Biochemist: The target is a response regulator transcription factor from a Ktedonobacterales bacterium, possibly just one domain, and the binder is a nanobody.

Target: MSYPASLTVLVADPDRAQQQIVAECLRSRYQVVAARSIAETVDVIARSRPQILLLELDMPDGDALPLVRKIREERSTQHMIIACVTRRSAIRDKVTGFQAGADDYIVKPINPETFLWRVVLLSRLRQLTY

Starting design: QVQLQESGGGLVQAGSSLRLACAATGSIFSKYVMGWYRQAPGKQRGMVAIISAKGLTTYADSVKGRFTISRDNAKNTVYLQMNSLKPEDTATYYCHATRARDPYDSTDSDDYWGQGTQVTVSS

Here is the predicted structure of the unmutated complex.
């Protein structure tokens, strides 16, 4: 029996410790790529074509929320699964994130014991939307 | 090495337009994500507009609809067309080029900045 190739998850986050924690949670099931700014995120999306984006909204080069809207506007990326993974925790921040087109909103700190399974559920969401 | 040189800044009245240009030398321009950033006195440098190697653009909310980023790979130049300028747009504008050399290792990227060009918008 052959399995499909692993899905690629882009972890877009400027915090190196957060990057390491997320990669350790995911590496058993996912190919993980990294970016540390909005500009790097745009570059890696074009080159690696990830299926899942885990996006910190507070980037060193600005607010990443406009990038969420842009991803949804572009035919080539509009079906990418996007989860915001951020310390922004106000109800309005969550509403704005979903209105921009995020599929999930995860307030930091993440729980390393359960984070993989949250991403697995996002993978299933992608499969259901063909 | 990539070297970036901005031009087109100046002093203009509110409501006016300016076109910034950034010429790149010394490397493969067409593979880089290019961007315009700005820094006003007392503020941190922030993204204005980014354009990917394949032409995907994104803008800060404060400039969307007024500013347009474009690139001409044959001339190794990125542009920022700035319309309906406001005093709040007054800043030093910097050209930026970046490329992750290995997406699987976020510590290995090329990252280049220009020297900046001043844009001043009077009321």
């Amino acid at each position: 029996m052959s399995y499909p190739a692993s899905l690629t998850v882009l972890v877009a986050d400027p915090d190196r410790a957060q990057q390491q924690i997320v990669a350790e949670c995911l590496r058993s099931r996912y190919q993980v790529v990294a970016a540390r700014s909005i500009a790097e995120t745009v570059d890696v999306i074009a080159r690696s074509r990830p299926q899942i984006l885990l996006l910190e909204l507070d980037m060193p080069d600005g607010d990443a929320l406009p990038l969420v809207r842009k991803i949804r506007e572009e035919r080539s990326t509009q079906h990418m699964i996007i989860a915001c993974v951020t310390r922004r925790s106000a109800i309005r921040d969550k509403v704005t994130g979903f209105q921009a087109g995020a599929d999930d909103y995860i307030v930091k700190p993440i729980n390393p014991e359960t984070f993989l399974w949250r991403v697995v559920l996002l993978s299933r969401l992608r499969q259901l939307t063909y | 090495q990539v070297q970036l040189q901005e031009s087109g800044g100046g002093l203009v009245q509110a409501g006016s337009s300016l076109r910034l240009a950034c010429a790149a030398t010394g490397s493969i321009f067409s593979k880089y994500v290019m961007g315009w950033y700005r820094q006003a006195p007392g503020k941190q440098r922030g993204m204005v507009a980014i354009i990917s190697a394949k032409g995907l653009t994104t803008y800060a909310d404060s400039v969307k609809g007024r500013f347009t980023i474009s690139r001409d790979n044959a001339k190794n130049t990125v542009y920022l067309q700035m319309n309906s300028l406001k005093p709040e747009d007054t800043a030093t504008y910097y050209c930026h080029a970046t490329r992750a050399r290995d997406p699987y290792d976020s510590t290995d990227s090329d990252d280049y900045w220009g020297q900046g060009t001043q844009v001043t918008v009077s009321s």

How does the nanobody sit?

Structural biologist: All structures and binding effects here are computed, not measured. Numbering is sequential along each chain, not an antibody scheme. CDR1 and CDR3 meet the target helix carrying Ala39, Asp43 and Arg47, and CDR3 extends to the strand around Ala34. CDR2 reaches the target's Val42, Lys70 and Glu74. Framework Asp61 and Lys64 form salt bridges with target Arg69 and Glu73.

Biochemist: Each trial is compared with the reference, the best design so far. In CDR3, Arg99 lies against target Arg47 despite their like charges. Does R99G make a weaker binder?

Structural biologist: Yes, a far weaker one is predicted, with no reliable pose. Glycine removes the repulsion, but perhaps leaves the loop too flexible. The starting design remains the reference.

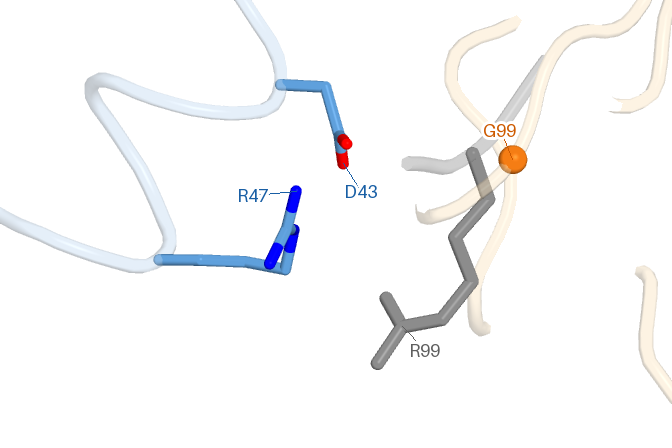
R99G near target Asp43 and Arg47, with the old side chain gray, the new one orange and target residues blue. In every panel, a dashed line is a polar contact in that particular model; the text goes by what most predictions agree on, which may be fewer bonds.

Biochemist: Ser109 in CDR3 hydrogen-bonds to target Glu40. Is S109W likely to hurt the interaction?

Structural biologist: No, it is predicted to help, and is kept. Tryptophan covers target Glu40, Asp43 and Val44. That broader contact may outweigh the lost hydrogen bond and Pro103's lost backbone bond to target Ala34.

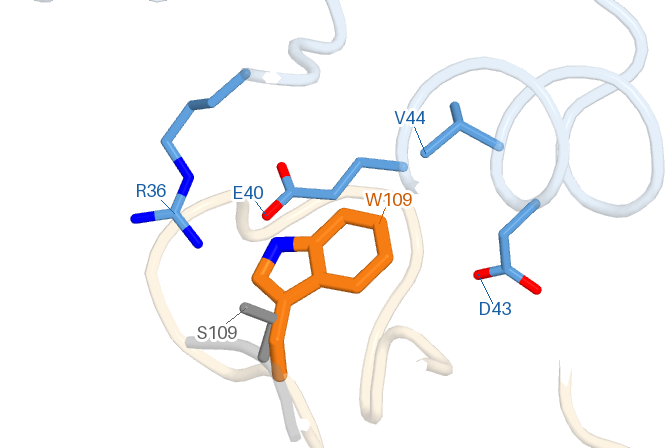
S109W with target Arg36, Glu40, Asp43 and Val44.

Biochemist: Our Val33, in CDR1, touches target Val42 and Asp43. Does the V33T variant bind more tightly than the reference?

Structural biologist: Yes, more tightly in the prediction, so it becomes the reference. Threonine has valine's branched shape, but its hydroxyl hydrogen-bonds to Asp43, probably suiting that carboxylate better than a methyl does.

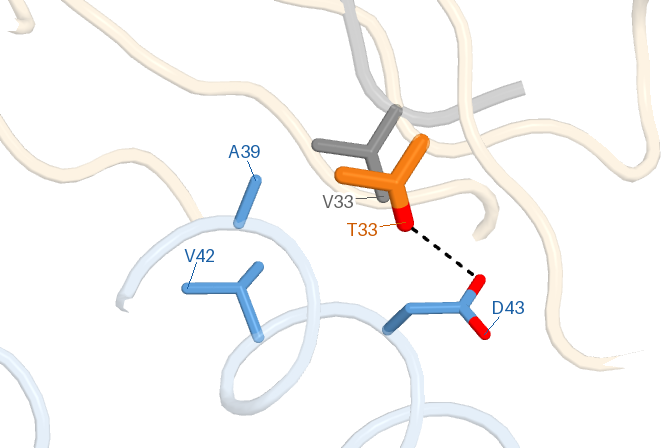
V33T with target Ala39, Val42 and Asp43.

Biochemist: Thr107 in CDR3 only grazes target Arg16. Does T107H weaken binding?

Structural biologist: Not weaker, just about equivalent as modelled. Histidine rests against Arg16, apparently adding little at this edge of the interface. The reference stays.

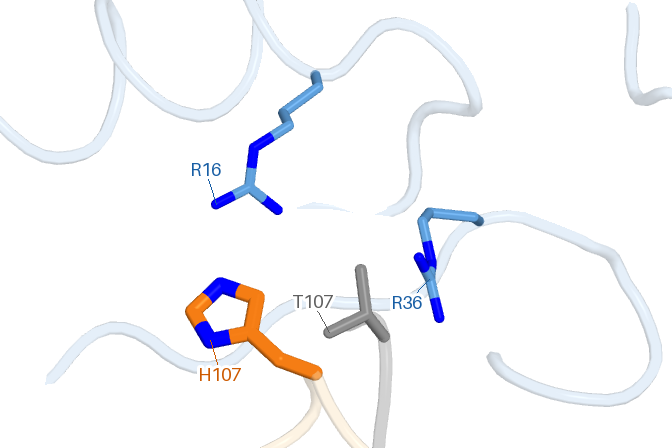
T107H with target Arg16 and Arg36.

Biochemist: Leu56 in CDR2 contacts target Lys70 and Glu74, and Thr98 in CDR3 contacts Ala39. Would L56F+T98V hurt?

Structural biologist: No, the pair should actually help, by the prediction, and both are carried forward. Phe56 keeps leucine's partners and adds target Val42, Leu67 and Ile71, while Val98 stays against Ala39. Filling that greasy patch between helices is a plausible reason, but neither mutation is tested alone.

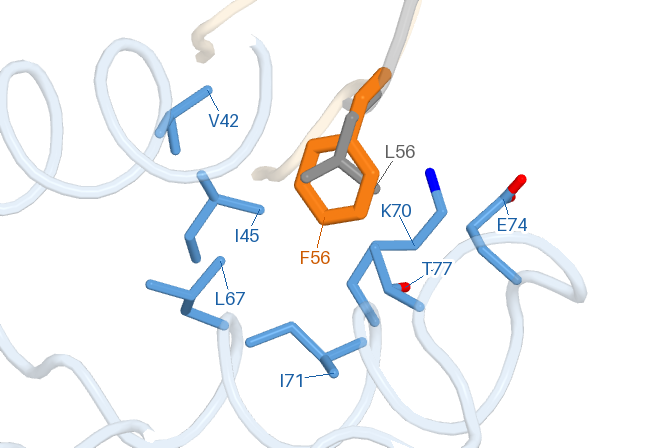
L56F with target Val42, Leu67, Lys70, Ile71 and Glu74.

Biochemist: Asp105 in CDR3 has no steady partner on the target. Does D105G bind more tightly?

Structural biologist: No, about as tightly in the model. Glycine finds no partner either, so the side chain seems dispensable, although neighbouring Tyr104 loses contact with target Gln31. The reference stands.

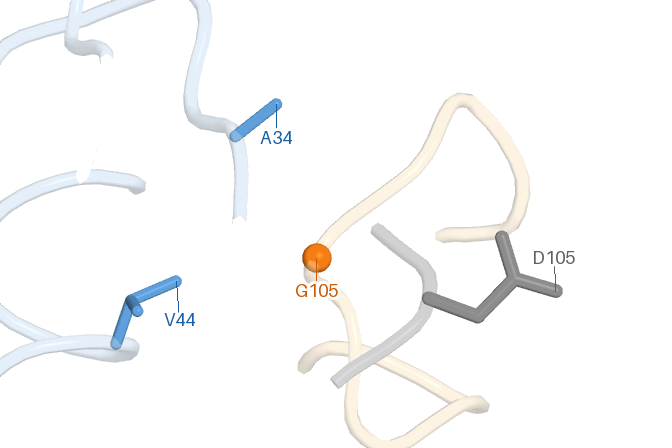
D105G near target Ala34 and Val44, with the old binder laid onto the new pose.

Biochemist: Ile50 in CDR2 sits against target Ile38, Ala39 and Val42, and Phe56 occupies its patch. Tyr59 brushes target Pro66, and Arg99 adjoins Arg47. Is I50N+F56W+Y59K+R99K a weaker binder?

Structural biologist: Yes, much weaker by prediction, and no dependable pose emerges. Asparagine may be too polar for Ile50's partners, or tryptophan too bulky for the patch, but the mutations cannot be separated. None is kept.

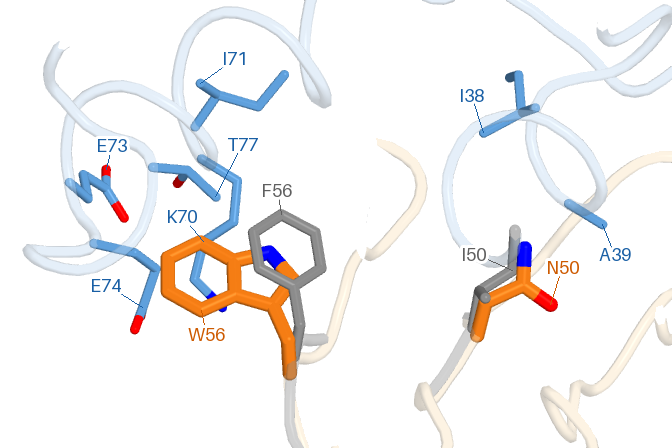
F56W and I50N near target Ile38, Ala39, Lys70 and Ile71, with the variant laid onto the earlier design's pose.

Biochemist: Tyr104 in CDR3 lies along target Gln31, Val33 and Ser48. Is Y104F likely to hurt?

Structural biologist: Yes, it is predicted to hurt badly, and is dropped. The ring still meets Gln31 and Val33, losing only Ser48, which hardly explains so large an effect. Since only the hydroxyl differs, I infer that it matters at this partly polar site.

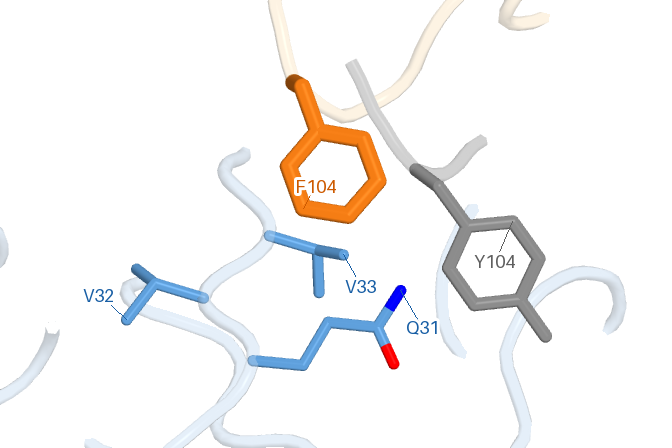
Y104F with target Gln31, Val32 and Val33, with the old binder laid onto the new pose.

Biochemist: Thr58 in CDR2 skims target Val42, Pro66, Leu67 and Lys70. In CDR3, Ala100 bonds through its backbone to target Asp43 and Arg47, Ser106 touches Ala34, and Thr107 has no steady partner. Does T58V+A100V+S106G+T107H bind more tightly?

Structural biologist: Yes, tighter binding is predicted, and this becomes the reference. Val58 settles against Pro66, Leu67 and Lys70. Val100 keeps the backbone bonds and adds target Glu40 and Val44. Gly106 makes only glancing contacts, His107 hydrogen-bonds to target Arg16, and Trp109 shifts to target Arg36. The valines may fill gaps, but no single mutation can take the credit; T107H alone made little difference earlier.

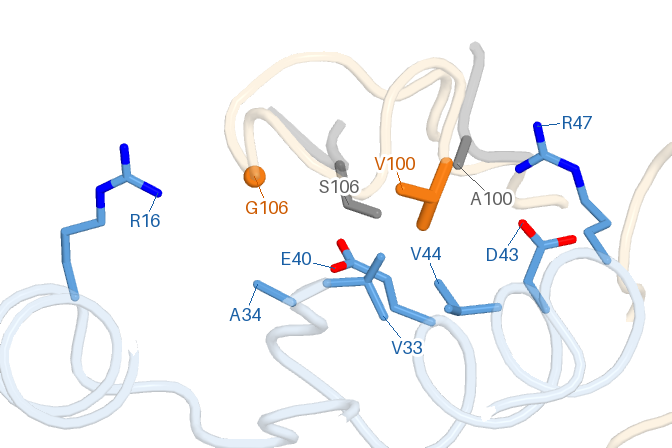
A100V and S106G with target Arg16, Ala34, Glu40, Asp43, Val44 and Arg47.

Biochemist: Ile50 still covers target Ile38, Ala39 and Val42, while Tyr59 and Arg101 just reach Pro66 and Arg47, respectively. Pro103 touches target Val33 and Val44 and makes a backbone bond with Ala34. Does I50R+Y59K+R101H+P103T weaken binding?

Structural biologist: Yes, greatly, according to the prediction, which gives no trustworthy pose. Burying arginine against nonpolar residues could be costly, but Y59K also appears in both trials that replace Ile50, so the cause is uncertain. The reference holds.

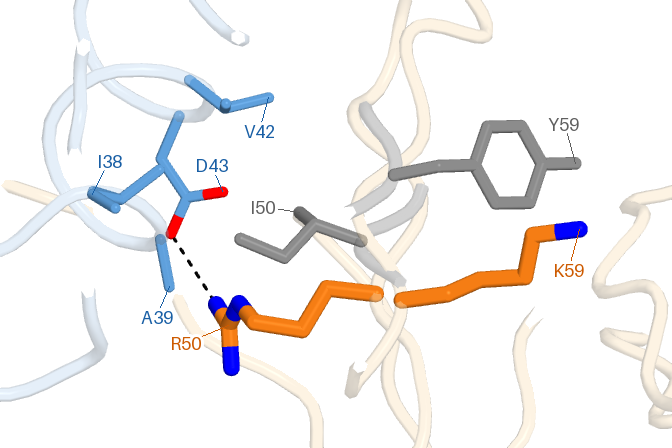
I50R and Y59K, with target Ile38, Ala39, Val42 and Asp43.

Biochemist: In CDR2, Lys54 grazes target Ala46 and Thr57 hydrogen-bonds to Lys70. Gly106 skims target Arg16 and Arg36, and Trp109 leans on Arg36. Would K54V+T57Q+G106Y+W109Y hurt?

Structural biologist: No, the predicted interaction stays about the same, as does the reference. Val54 still grazes Ala46, and Gln57 loses the Lys70 bonds. Tyr106 meets target Arg16, Gln19 and Arg36 and bonds to Pro14's backbone, while Tyr109 hydrogen-bonds to Arg36. Gains and losses may cancel.

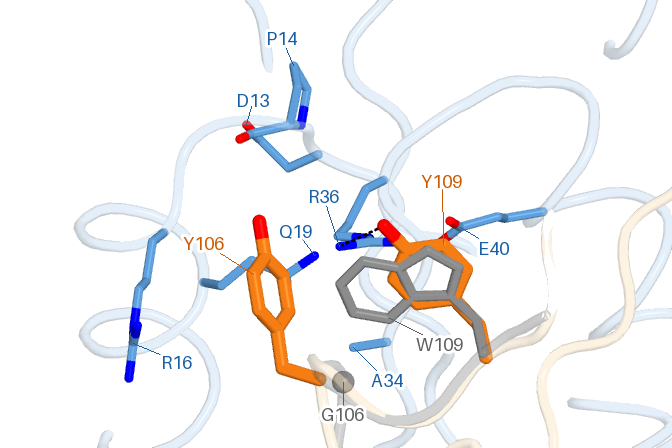
G106Y and W109Y with target Pro14, Arg16, Gln19 and Arg36.

Biochemist: With Trp109 against target Arg36, does the reversion W109S bind more tightly?

Structural biologist: No, just about as tightly, as computed, so tryptophan stays. Serine regains its bond to target Glu40, while His107 loses its bond to Arg16. Tryptophan's earlier advantage seems to depend on the surrounding loop, which has since changed.

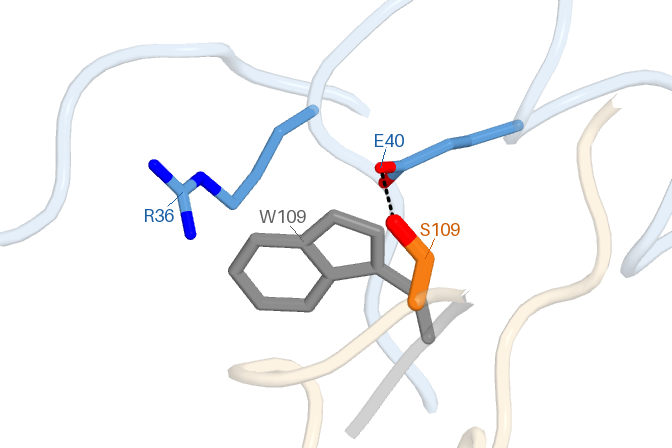
W109S with target Arg36 and Glu40.

Biochemist: Arg101 brushes target Arg47, Pro103 holds target Val33, Ala34 and Val44, Trp109 meets Arg36, and Asp111 has no steady partner. Is R101Y+P103G+W109A+D111N a weaker binder?

Structural biologist: Not weaker, roughly equivalent in the prediction. Gly103 has no steady contact, Tyr101 grazes Arg47, and Ala109 and Asn111 just reach target Glu40. Tyr104 loses target Val33, and His107 its bond to Arg16. The contacts don't explain why these losses cost so little. The reference is unchanged.

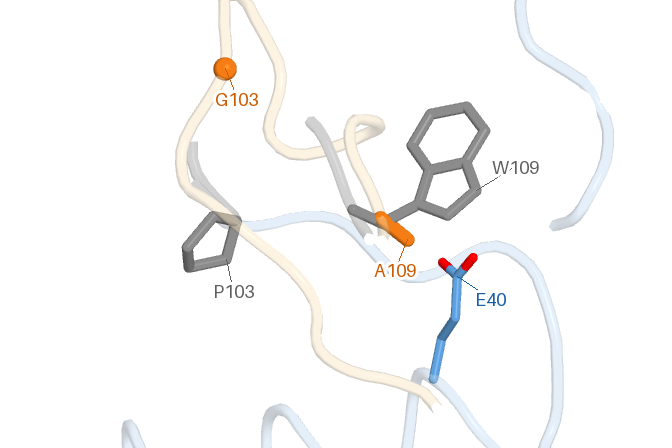
P103G and W109A near target Glu40, with the old binder laid onto the new pose.

Biochemist: Asp105 now lightly touches target Arg16. Is D105E likely to hurt?

Structural biologist: No, modelled binding stays much the same, and it is not adopted. Glutamate finds no lasting partner, though His107 gains contact with target Ala34. As with glycine, position 105 seems to contribute little.

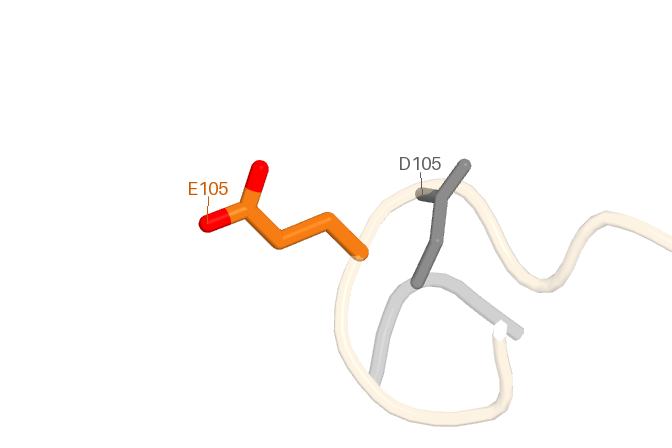
D105E, with no target residue close enough to be drawn.

Biochemist: Thr33 touches target Val42 and bonds to Asp43, while Val58 rests on Pro66, Leu67 and Lys70. Does T33R+V58D bind more tightly?

Structural biologist: No, far less tightly by prediction, without a credible pose, so both are discarded. The charges look complementary to Asp43 and Lys70, but arginine may not fit, and aspartate would face nonpolar Pro66 and Leu67. Either could be responsible.

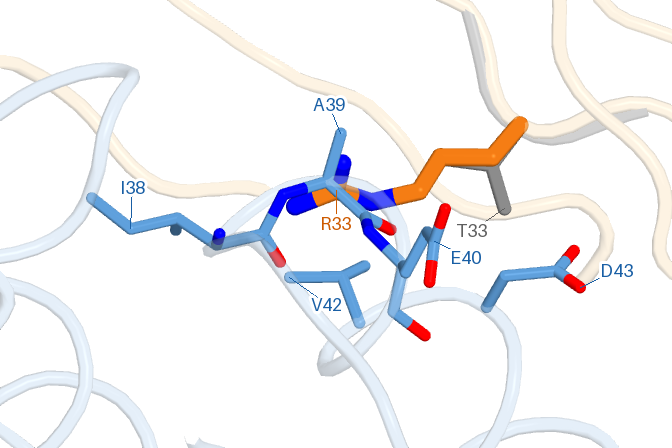
T33R near target Ala39, Glu40, Val42 and Asp43, with the variant laid onto the earlier design's pose.

Biochemist: Phe56 spans target Val42, Leu67, Lys70, Ile71 and Glu74, and Arg99 remains near Arg47. Does F56D+R99T make a weaker binder?

Structural biologist: Yes, a weaker one is predicted, and the reference stays. Asp56 gives up the ring's packing and puts a negative charge near Glu74. Thr99 hydrogen-bonds to target Asp43 and Arg47, though Val100 loses its own bond to Arg47. I suspect the aspartate, but it is not isolated.

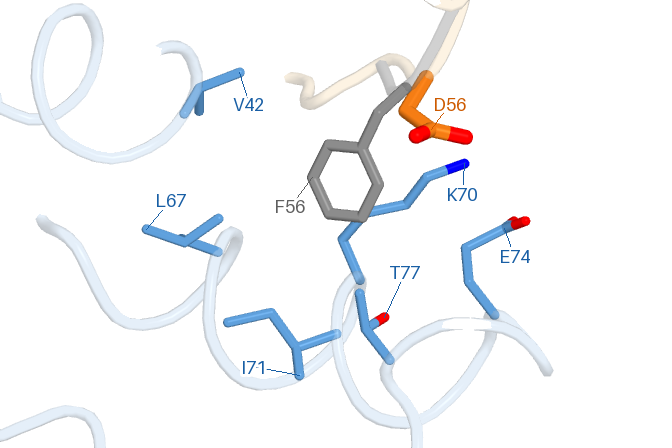
F56D with target Val42, Leu67, Lys70, Ile71 and Glu74.

Biochemist: Which design is best overall?

Structural biologist: The one carrying V33T+L56F+T58V+T98V+A100V+S106G+T107H+S109W. It is predicted to bind far better than the start, with a confidently modelled interface.

Final design: QVQLQESGGGLVQAGSSLRLACAATGSIFSKYTMGWYRQAPGKQRGMVAIISAKGFTVYADSVKGRFTISRDNAKNTVYLQMNSLKPEDTATYYCHAVRVRDPYDGHDWDDYWGQGTQVTVSS

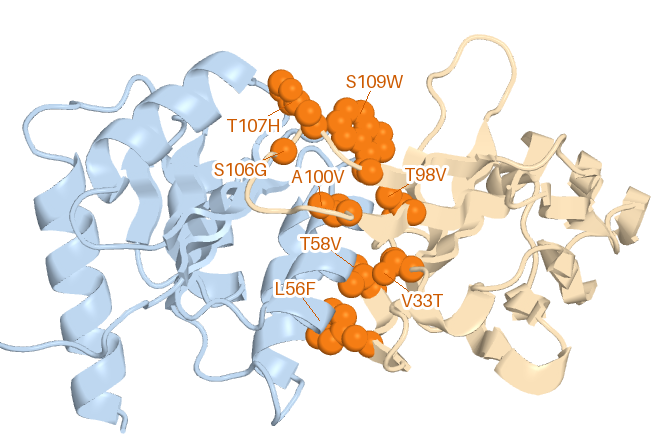
The whole final complex, target pale blue and binder pale orange, with side chains that differ from the start as orange spheres.

Biochemist: What does this target want from a binder?

Structural biologist: The predictions favor a nonpolar core: Ile50 and Val98 around target Ala39, with Phe56 and Val58 around Leu67 and Lys70. Val100 adds packing at target Val44 while its backbone bonds to Asp43 and Arg47. These preferences come from combined mutations. Single mutations support a small hydrogen-bonding threonine at binder position 33, facing target Asp43, and tyrosine at 104, whose final contacts include a hydrogen bond to target Gln31.

The framework keeps its salt bridges, and its Tyr37 and Met47 bond to target Asp61, though none of these is varied. Binder position 105 looks tolerant, as does 109 in the later designs. The predictions argue against glycine at 99 and phenylalanine at 104 and, less certainly, against polar replacements for Ile50, a long charged residue at 33, and acids at 56 or 58.